# Side-chain swaps in a minibinder against UniProt O43061

The starting design is a helical minibinder of 99 residues, and the prediction finds no definite way for it to sit on its target, the protein with UniProt accession O43061. All structures and binding effects here come from computation, not measurement.

Target sequence: YNHSPEIQRSVYTLTGLAPSSKMAFVTMLTVRAANGENEVENTQQDWYYNSTRLLVHRLVKFKPTKSKYPVVVLAMKGIDQWKLDQLQEDGAIVKVVDPLYAHEVVDDVNDIALLDSRWSMMFTKLRVFEMYEYDRICFLDSDILPIKKMDKVFDVHQLSYSKDSVLFPPTLFYKPRRSIFWRRFTEEFAAYGLTRDDLYPYVFAAVSDPGMWHETPPPFKDYFNAGLFVFKPLKAHYKRLMALARFPKLYDNANMMEQSLLNFAYNSAGAFPWESLDWTFNGLWARKNDLPYLKAVHGKHWQPEGSLGYDEDTSKLWWDAFQEMQTYHDQQRNADLY

Starting design: SVSRLISEASLLLYLAAWLIRRAERLLKEGDFEEALEWLERALRWLQSALDLIREALELARQLGDEDLIQDAEELIREAEDLLRKAEELIQDARQLAES

Predicted starting complex, target first:
């Protein structure tokens, strides 16, 4: 099911490929990633840290998948220093960031009850939009495993609109100053002093989220997965995201936190429609038949098969990759001894 | 062009659906006056969308473009469903406001 062409035509004109001179892959490591496992027990592992190491290894060292671009790990304040040191030794650039708590982001504390309390720090992913030193970022959740070269993910369009497109909701509002929707939209831009030149052109691309789908290729759905997206960090877009985040009633219909926010902010009918990336860059619920085409698989494959419905062949692929990484590190230690 | 009319109508339908969903929440919270304002705007957007779609359908038939005809007819069905929902909620809100 493809993205509706008429929605694209009404709001946006694509321009040529976005110019890029400084690109990076960015992933995030949070303290919440360890919350399901007790770090003091010998038989438990911090699998988010382990998967972050695997992602870094696959982009930095493993020849079949390594990238020519740097890999940055945004580490939430509070991660053990030895984990940060190890990620730097693995070849990542490590940057420590302060968390963004829901009570710091959302205006009305009563609206926080609309958010799942387990995800109170999930807004911290928005820190990636402040990395203005890069012309293009590909953000990846730490549970994404590259299985082929990923660098072509940056081949995305610079996005803008025709002069006749509306930047805001249509001006057909019967009572514009009485409409809560129109007033919020106008107040957002006015309160932050944002202009069209601050907001356009922009870059935002992601992979359609088909759910637990089994056809190859999966059908298109007009809702993207926030586990992988490519964008140009722009101050105006960060300000807009933070302004929208204040009002969960606008975006959080399914307790998906930042994914709901991003889908609202870049919805295909709005002022900043998202670009659909090829599905092979973010293999959600990957099955055996998907694997020959995928460039990356996405999921918590270290968990027992069946607990989340993961395919056995995909889980084996993940464990083979993890074992390859461990072998690489063992060989490096032996080389250093000699 | 026919494609532009369809695209503008699709945007109005998307925004109207969003307004209707928000108005439904306002009714549950007892804010029926504000809910009525959102629903009445949704009706105006739905009517504008239907006008655009009907113009697009007429032009698509003149061109003989079967894909555009099917797109327009699907949008009409979506718009009529949304219109029915909005009018049901308006009647509910008016009854609640009078009691």
């Amino acid at each position: 099911y493809n993205h509706s062409p008429e929605i694209q035509r009404s709001v946006y004109t694509l321009t040529g490929l976005a110019p890029s001179s400084k690109m990076a892959f960015v992933t995030m490591l949070t303290v919440r990633a360890a919350n399901g496992e007790n770090e003091v027990e010998n038989t438990q592992q911090d699998w988010y840290y382990n998967s972050t190491r695997l992602l870094v290894h696959r982009l930095v060292k493993f020849k079949p998948t390594k990238s020519k671009y740097p890999v940055v790990v945004l580490a939430m304040k509070g991660i053990d220093q030895w984990k940060l040191d190890q990620l730097q030794e693995d070849g990542a650039i490590v940057k420590v960031v302060d968390p963004l708590y829901a009570h710091e982001v959302v205006d009305d504390v009563n609206d926080i009850a609309l958010l799942d309390s387990r995800w109170s720090m999930m807004f911290t992913k928005l820190r990636v939009f402040e990395m203005y030193e890069y012309d293009r970022i590909c953000f990846l959740d730490s549970d994404i495993l590259p299985i082929k070269k990923m660098d072509k993910v940056f081949d995305v369009h610079q996005l803008s609109y025709s002069k006749d497109s509306v930047l805001f909701p249509p001006t057909l509002f019967y009572k514009p100053r009485r409409s809560i929707f129109w007033r919020r939209f106008t107040e957002e831009f006015a309160a932050y002093g944002l202009t069209r030149d601050d907001l356009y052109p922009y870059v935002f691309a992601a992979v359609s989220d088909p759910g637990m789908w089994h056809e190859t290729p999966p059908p298109f759905k007009d809702y993207f997965n926030a586990g992988l997206f490519v964008f140009k960090p722009l101050k105006a877009h960060y300000k807009r995201l933070m302004a929208l985040a204040r009002f969960p009633k606008l975006y959080d219909n399914a307790n998906m936190m930042e994914q709901s926010l991003l889908n609202f902010a870049y919805n295909s009918a709005g002022a900043f429609p998202w670009e659909s990336l090829d599905w092979t860059f973010n293999g959600l619920w990957a099955r055996k038949n998907d694997l020959p085409y995928l460039k990356a698989v996405h999921g918590k494959h270290w968990q027992p098969e069946g607990s989340l419905g993961y395919d056995e062949d995909t889980s084996k692929l993940w464990w083979d990759a993890f074992q390859e990484m461990q072998t690489y590190h063992d060989q490096q230690r032996n080389a250093d001894l000699y | 062009s026919v494609s532009r009319l369809i695209s503008e109508a699709s945007l109005l339908l998307y925004l109207a659906a969003w307004l209707i969903r928000r108005a439904e929440r306002l009714l549950k919270e007892g804010d029926f006056e504000e809910a009525l304002e959102w629903l009445e705007r949704a009706l105006r957007w739905l009517q504008s969308a239907l006008d655009l779609i009907r113009e697009a359908l007429e032009l698509a038939r003149q061109l003989g473009d079967e894909d555009l005809i099917q797109d327009a007819e699907e949008l009409i069905r979506e718009a009529e469903d949304l219109l029915r929902k909005a009018e049901e909620l308006i009647q509910d809100a008016r009854q609640l406001a009078e009691s």

## Trial 1: W to Y at position 45, D to S at 71, E to Q at 74

These swaps shrink an aromatic on helix 2 and remove two acids from helix 3. With the binder unplaced, the old residues have no known partners. What the swaps do to predicted binding is leave it just as poor, so the starting design stays.

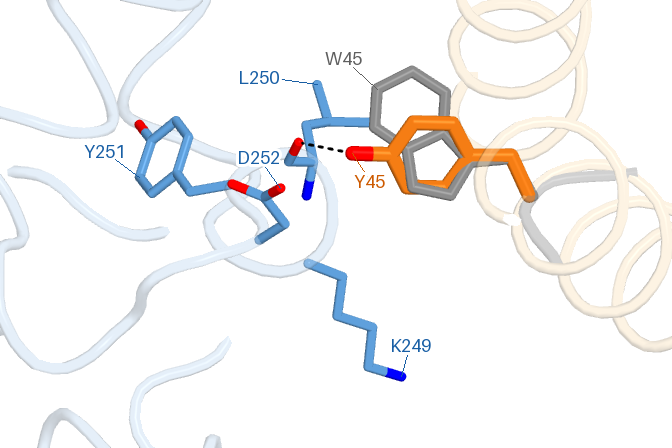
W to Y at position 45 near target K249, L250, Y251 and D252, with the old binder overlaid on the new pose, the old side chain gray, the new one orange and target residues blue. Each close-up shows one of several predicted models, with close polar atoms joined by dashes; the discussion ignores those that don't recur across predictions.

## Trial 2: A to Q at position 17, D to S at 71, E to Q at 74

The same helix 3 swaps now accompany a longer, polar side chain on helix 1. The model suggests that affinity stays as low as it was. There are still no reliable contacts to interpret.

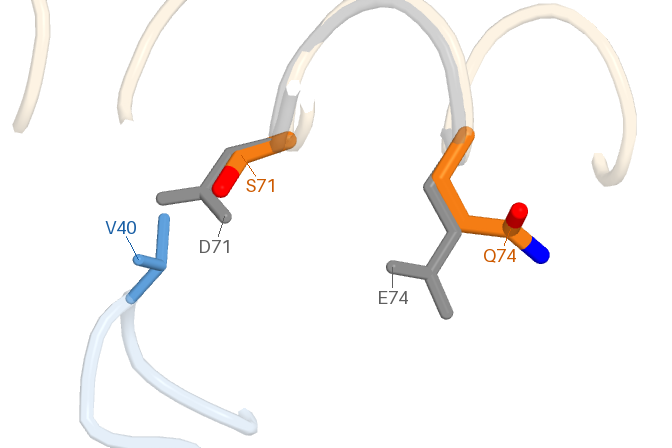
D to S at position 71 and E to Q at 74, overlaid on the new pose with target V40.

## Trial 3: R to N at position 21

A long, positive side chain on helix 1 becomes a short, neutral amide. Here's what that does to the modelled binder: it remains equally weak and unplaced.

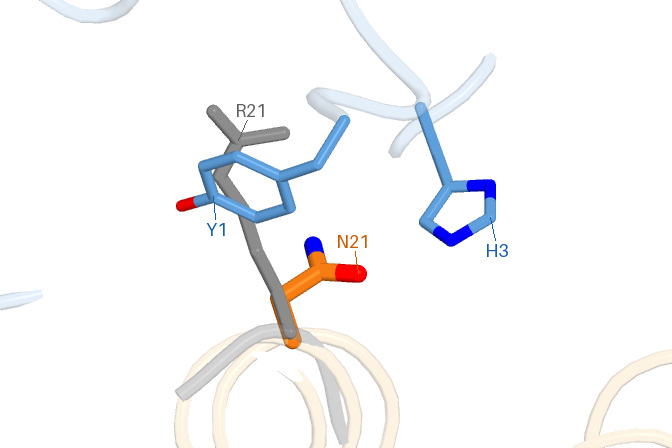
R to N at position 21, overlaid on the new pose with target Y1 and H3.

## Trial 4: W to Y at position 38, W to F at 45

Two tryptophans on helix 2 become smaller aromatics. If these swaps are made, the binder is expected to bind no better, and it again finds no settled site. Nothing is carried forward.

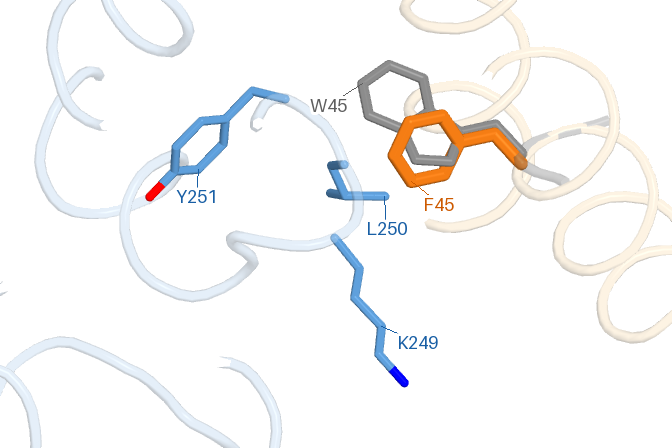
W to F at position 45, overlaid on the new pose with target K249, L250 and Y251.

## Trial 5: W to Y at position 38, W to F at 45, D to S at 71

The same aromatic swaps are made in the starting design, along with the removal of an acid from helix 3. The predicted effect on binding is favorable, making this the best design so far.

The binder now has a defined pose. Its Y38 hydrogen-bonds to target K316, and its F45 rests against target Q323 and Q326. Only S71 separates this from trial 4, yet it makes no lasting target contact and did not rescue trials 1 or 2. It may act indirectly, through charge or helix arrangement, in combination with the aromatic swaps.

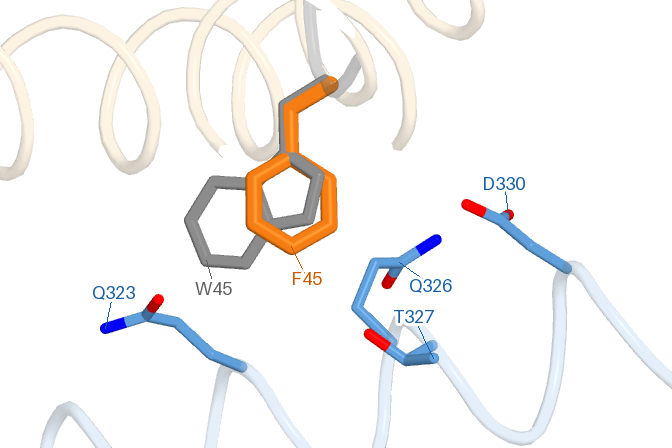
W to F at position 45, overlaid on the new pose with target Q323, Q326, T327 and D330.

## Trial 6: R to K at position 4, Y to F at 14

On helix 1, R4 lies against target W82, and Y14 against target W47 and W319. What these swaps do to predicted binding is strengthen it greatly, and both are kept.

K4 still touches W82 and adds a hydrogen bond to target Q86, while F14 keeps the same tryptophan partners. Burying a hydroxyl without a good partner is costly, so phenylalanine may suit this aromatic patch better. Either swap, or both, could account for the gain.

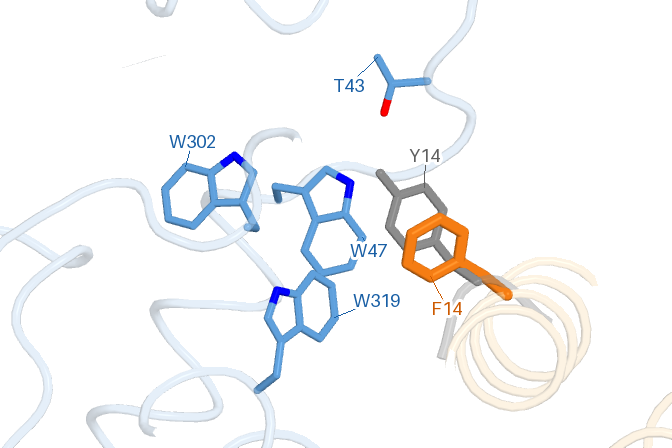
Y to F at position 14, with target T43, W47, W302 and W319.

## Trial 7: L to Y at position 52

L52 on helix 2 touches target R333. The model suggests that tyrosine leaves affinity about where it was, so leucine stays.

Y52 keeps that contact and hydrogen-bonds to R333, and helix 1 gains some contacts, but binder S48 loses its hydrogen bond to target D330. The gains and loss may cancel.

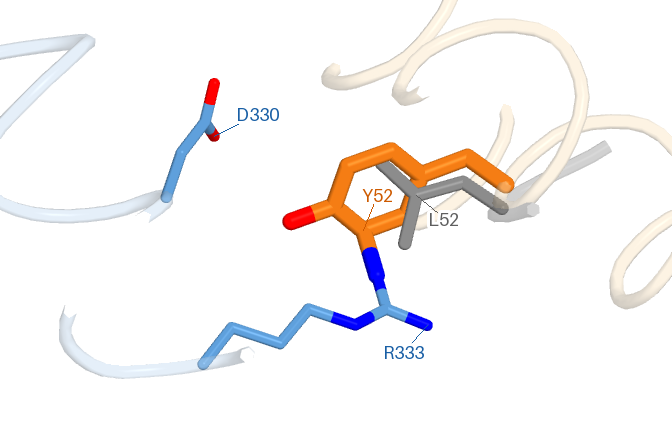
L to Y at position 52, with target D330 and R333.

## Trial 8: E to R at position 29

E29, at the end of helix 1, has no consistent target partner. Here's what reversing its charge does: predicted affinity hardly moves, and the swap is dropped. R29 finds no steady partner either, which may be why.

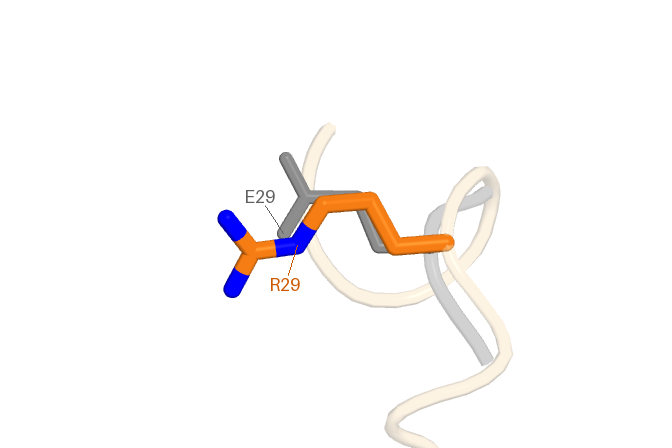
E to R at position 29, with no target residue near enough to draw.

## Trial 9: L to I at position 11, F to W at 45

L11 on helix 1 contacts target Q45, W47 and F322, while binder F45 contacts target Q323 and Q326. With both swaps made, the binder is predicted to bind worse, so the trial 6 design stands.

I11 adds target N50, and W45 hydrogen-bonds to Q323. However, binder F14 loses target W319 and binder L15 loses target Q326. The local gains may come at the cost of helix 1's fit.

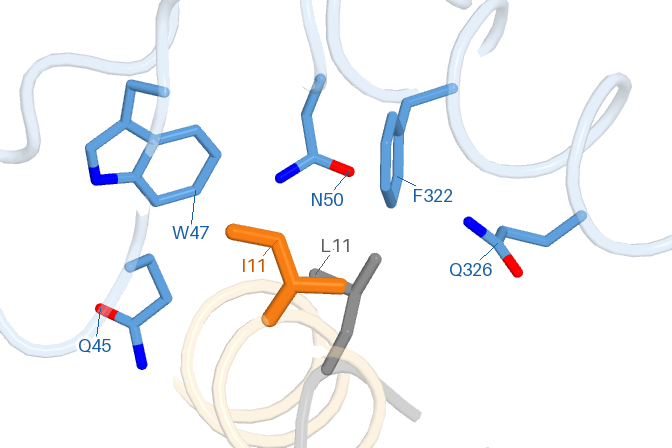
L to I at position 11, with target Q45, W47, N50, F322 and Q326.

## Trial 10: E to Q at position 74

E74 on helix 3 makes no lasting target contact. The computed effect of removing its charge is roughly neutral, and the swap is not kept. Q74 also stays off the interface, although a salt bridge appears between binder R25 and target E312.

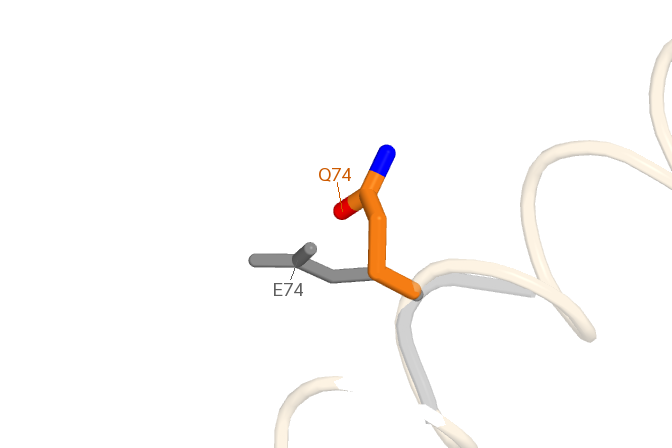
E to Q at position 74, with no target residue within drawing range.

## Trial 11: A to S at position 17, F to W at 45

A17 has no regular target partner, and F45 lies on target Q323 and Q326. What this pair does to modelled binding is weaken it, and it is discarded.

S17 gains no partner, while W45 extends to target T327. Despite new contacts early in helix 1, binder L15 loses target F322 and Q326, and binder S48 loses target D330. Disturbed packing or serine's lower helix propensity could be responsible.

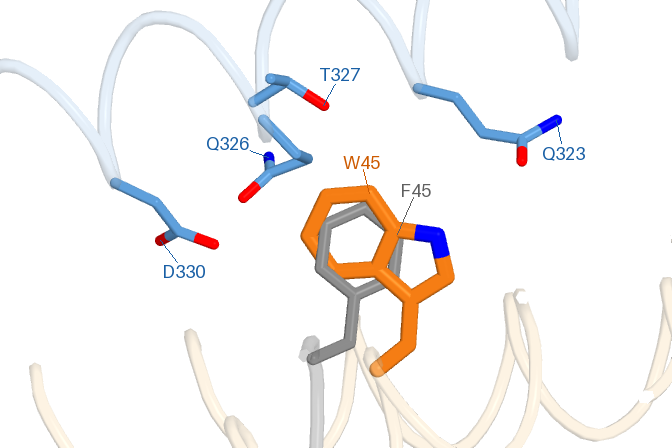
F to W at position 45, with target Q323, Q326, T327 and D330.

## Trial 12: L to I at position 11, Y to E at 38, F to W at 45

The swaps of trial 9 return with an acid replacing Y38, which by now only grazes target K316 and D320. The model suggests that affinity ends up higher, and this becomes the best design so far.

I11 nestles against target W47, N50, W319 and F322, and W45 hydrogen-bonds to target Q323. Binder F14 keeps W319 this time. E38 is the only difference from trial 9, so it tips the balance in this combination, although it merely brushes K316. Charge attraction to that lysine, which needs no tight contact, is a plausible reason.

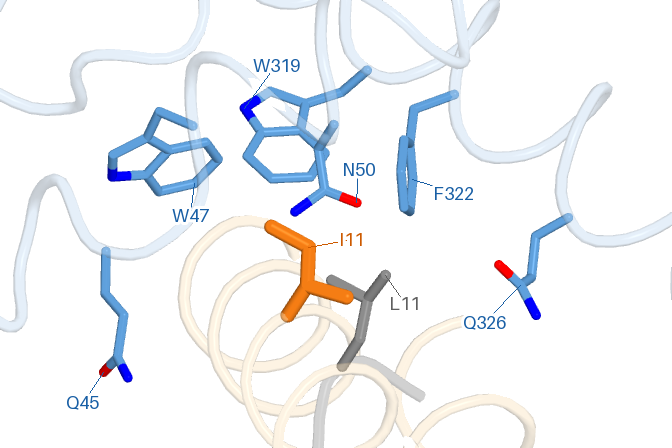
L to I at position 11, with target Q45, W47, N50, W319, F322 and Q326.

## Trial 13: E to R at position 29

E29 still lacks a target partner in the updated design. Here's what arginine does this time: it keeps predicted affinity about the same, so it is not adopted.

R29 now forms a salt bridge with target E312, and binder R41 no longer sits close to the like-charged target K316. Exposed salt bridges compete with water, which may limit the benefit.

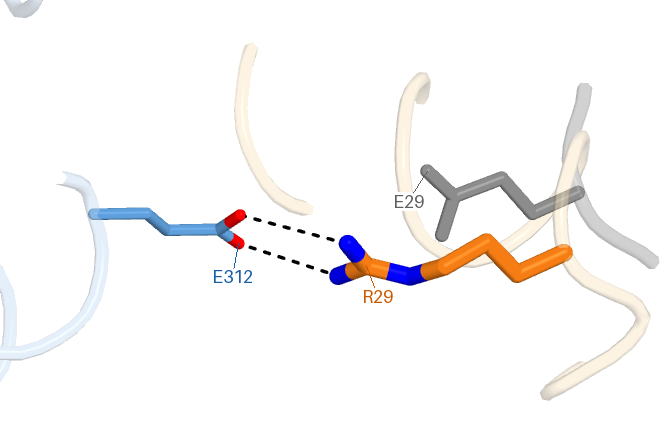
E to R at position 29, with target E312.

## Trial 14: E to R at position 29, E to Q at 74

Neither glutamate touches the target steadily. If both are swapped, the binder is expected to bind better, and the pair is carried forward.

R29 bridges to target E312 as in trial 13, while Q74 has no steady partner, so the contacts don't explain the difference. Neither swap helped alone, although Q74 was tried alone only on an earlier design. Together they may give the acidic binder a more suitable overall charge.

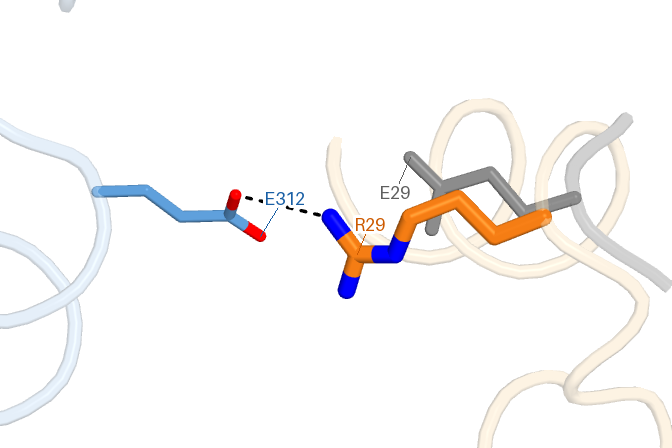
E to R at position 29 in the double swap, with target E312.

## Trial 15: F to L at position 14, W to L at 18

F14 touches target W47 and W319. W18, a helical turn away, hydrogen-bonds to target E305 and lies against S315, K316 and W319. The predicted effect of the two leucines is severely detrimental, and they are rejected.

The binder no longer has a dependable pose. Leucine is hydrophobic but offers neither a broad ring nor a side-chain hydrogen-bond donor, which this patch probably needs. The trial cannot say which loss matters more.

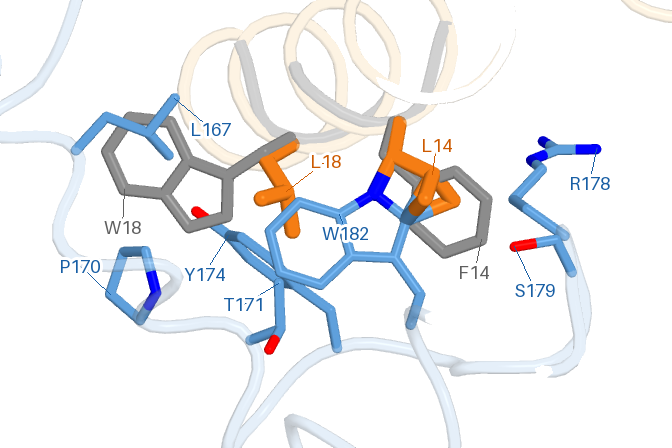
F to L at position 14 and W to L at 18, overlaid on the new pose with target residues including L167, Y174 and W182.

## What this target wants from a binder

The best design overall comes from trial 14. It has a confidently modelled interface and is predicted to bind far better than the start.

Final design: SVSKLISEASILLFLAAWLIRRAERLLKRGDFEEALEELERALRWLQSALDLIREALELARQLGDEDLIQSAEQLIREAEDLLRKAEELIQDARQLAES

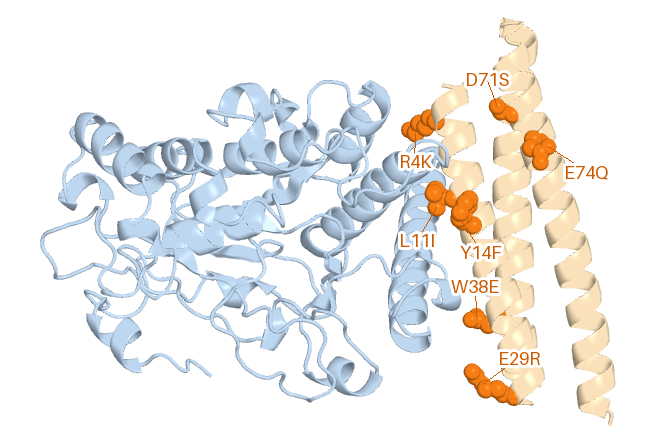
The final complex, with the target pale blue, the binder pale orange and side chains that differ from the start as orange spheres.

The predictions favor an interface carried by helix 1. Its core is aromatic F14 and W18 with aliphatic I11 and L15, covering target W47, W319 and F322. Binder L12, L19 and helix 2's W45 meet target Q323 and Q326. Both F and W serve at position 45, and the return to W, like I11, comes out ahead only alongside E38.

At the edges, the favored side chains are polar: K4 at target W82 and Q86, S7 at target D46, and arginines at 22, 25 and 29 facing the acidic patch of target E305 and E312. Away from the interface, neutral S71 and Q74 are favored only in combination with other swaps.

The predictions argue against replacing both central aromatics with leucine, against swaps that pull F14 or L15 off the target's aromatic residues, and against assuming that an extra hydrogen bond or salt bridge improves predicted binding.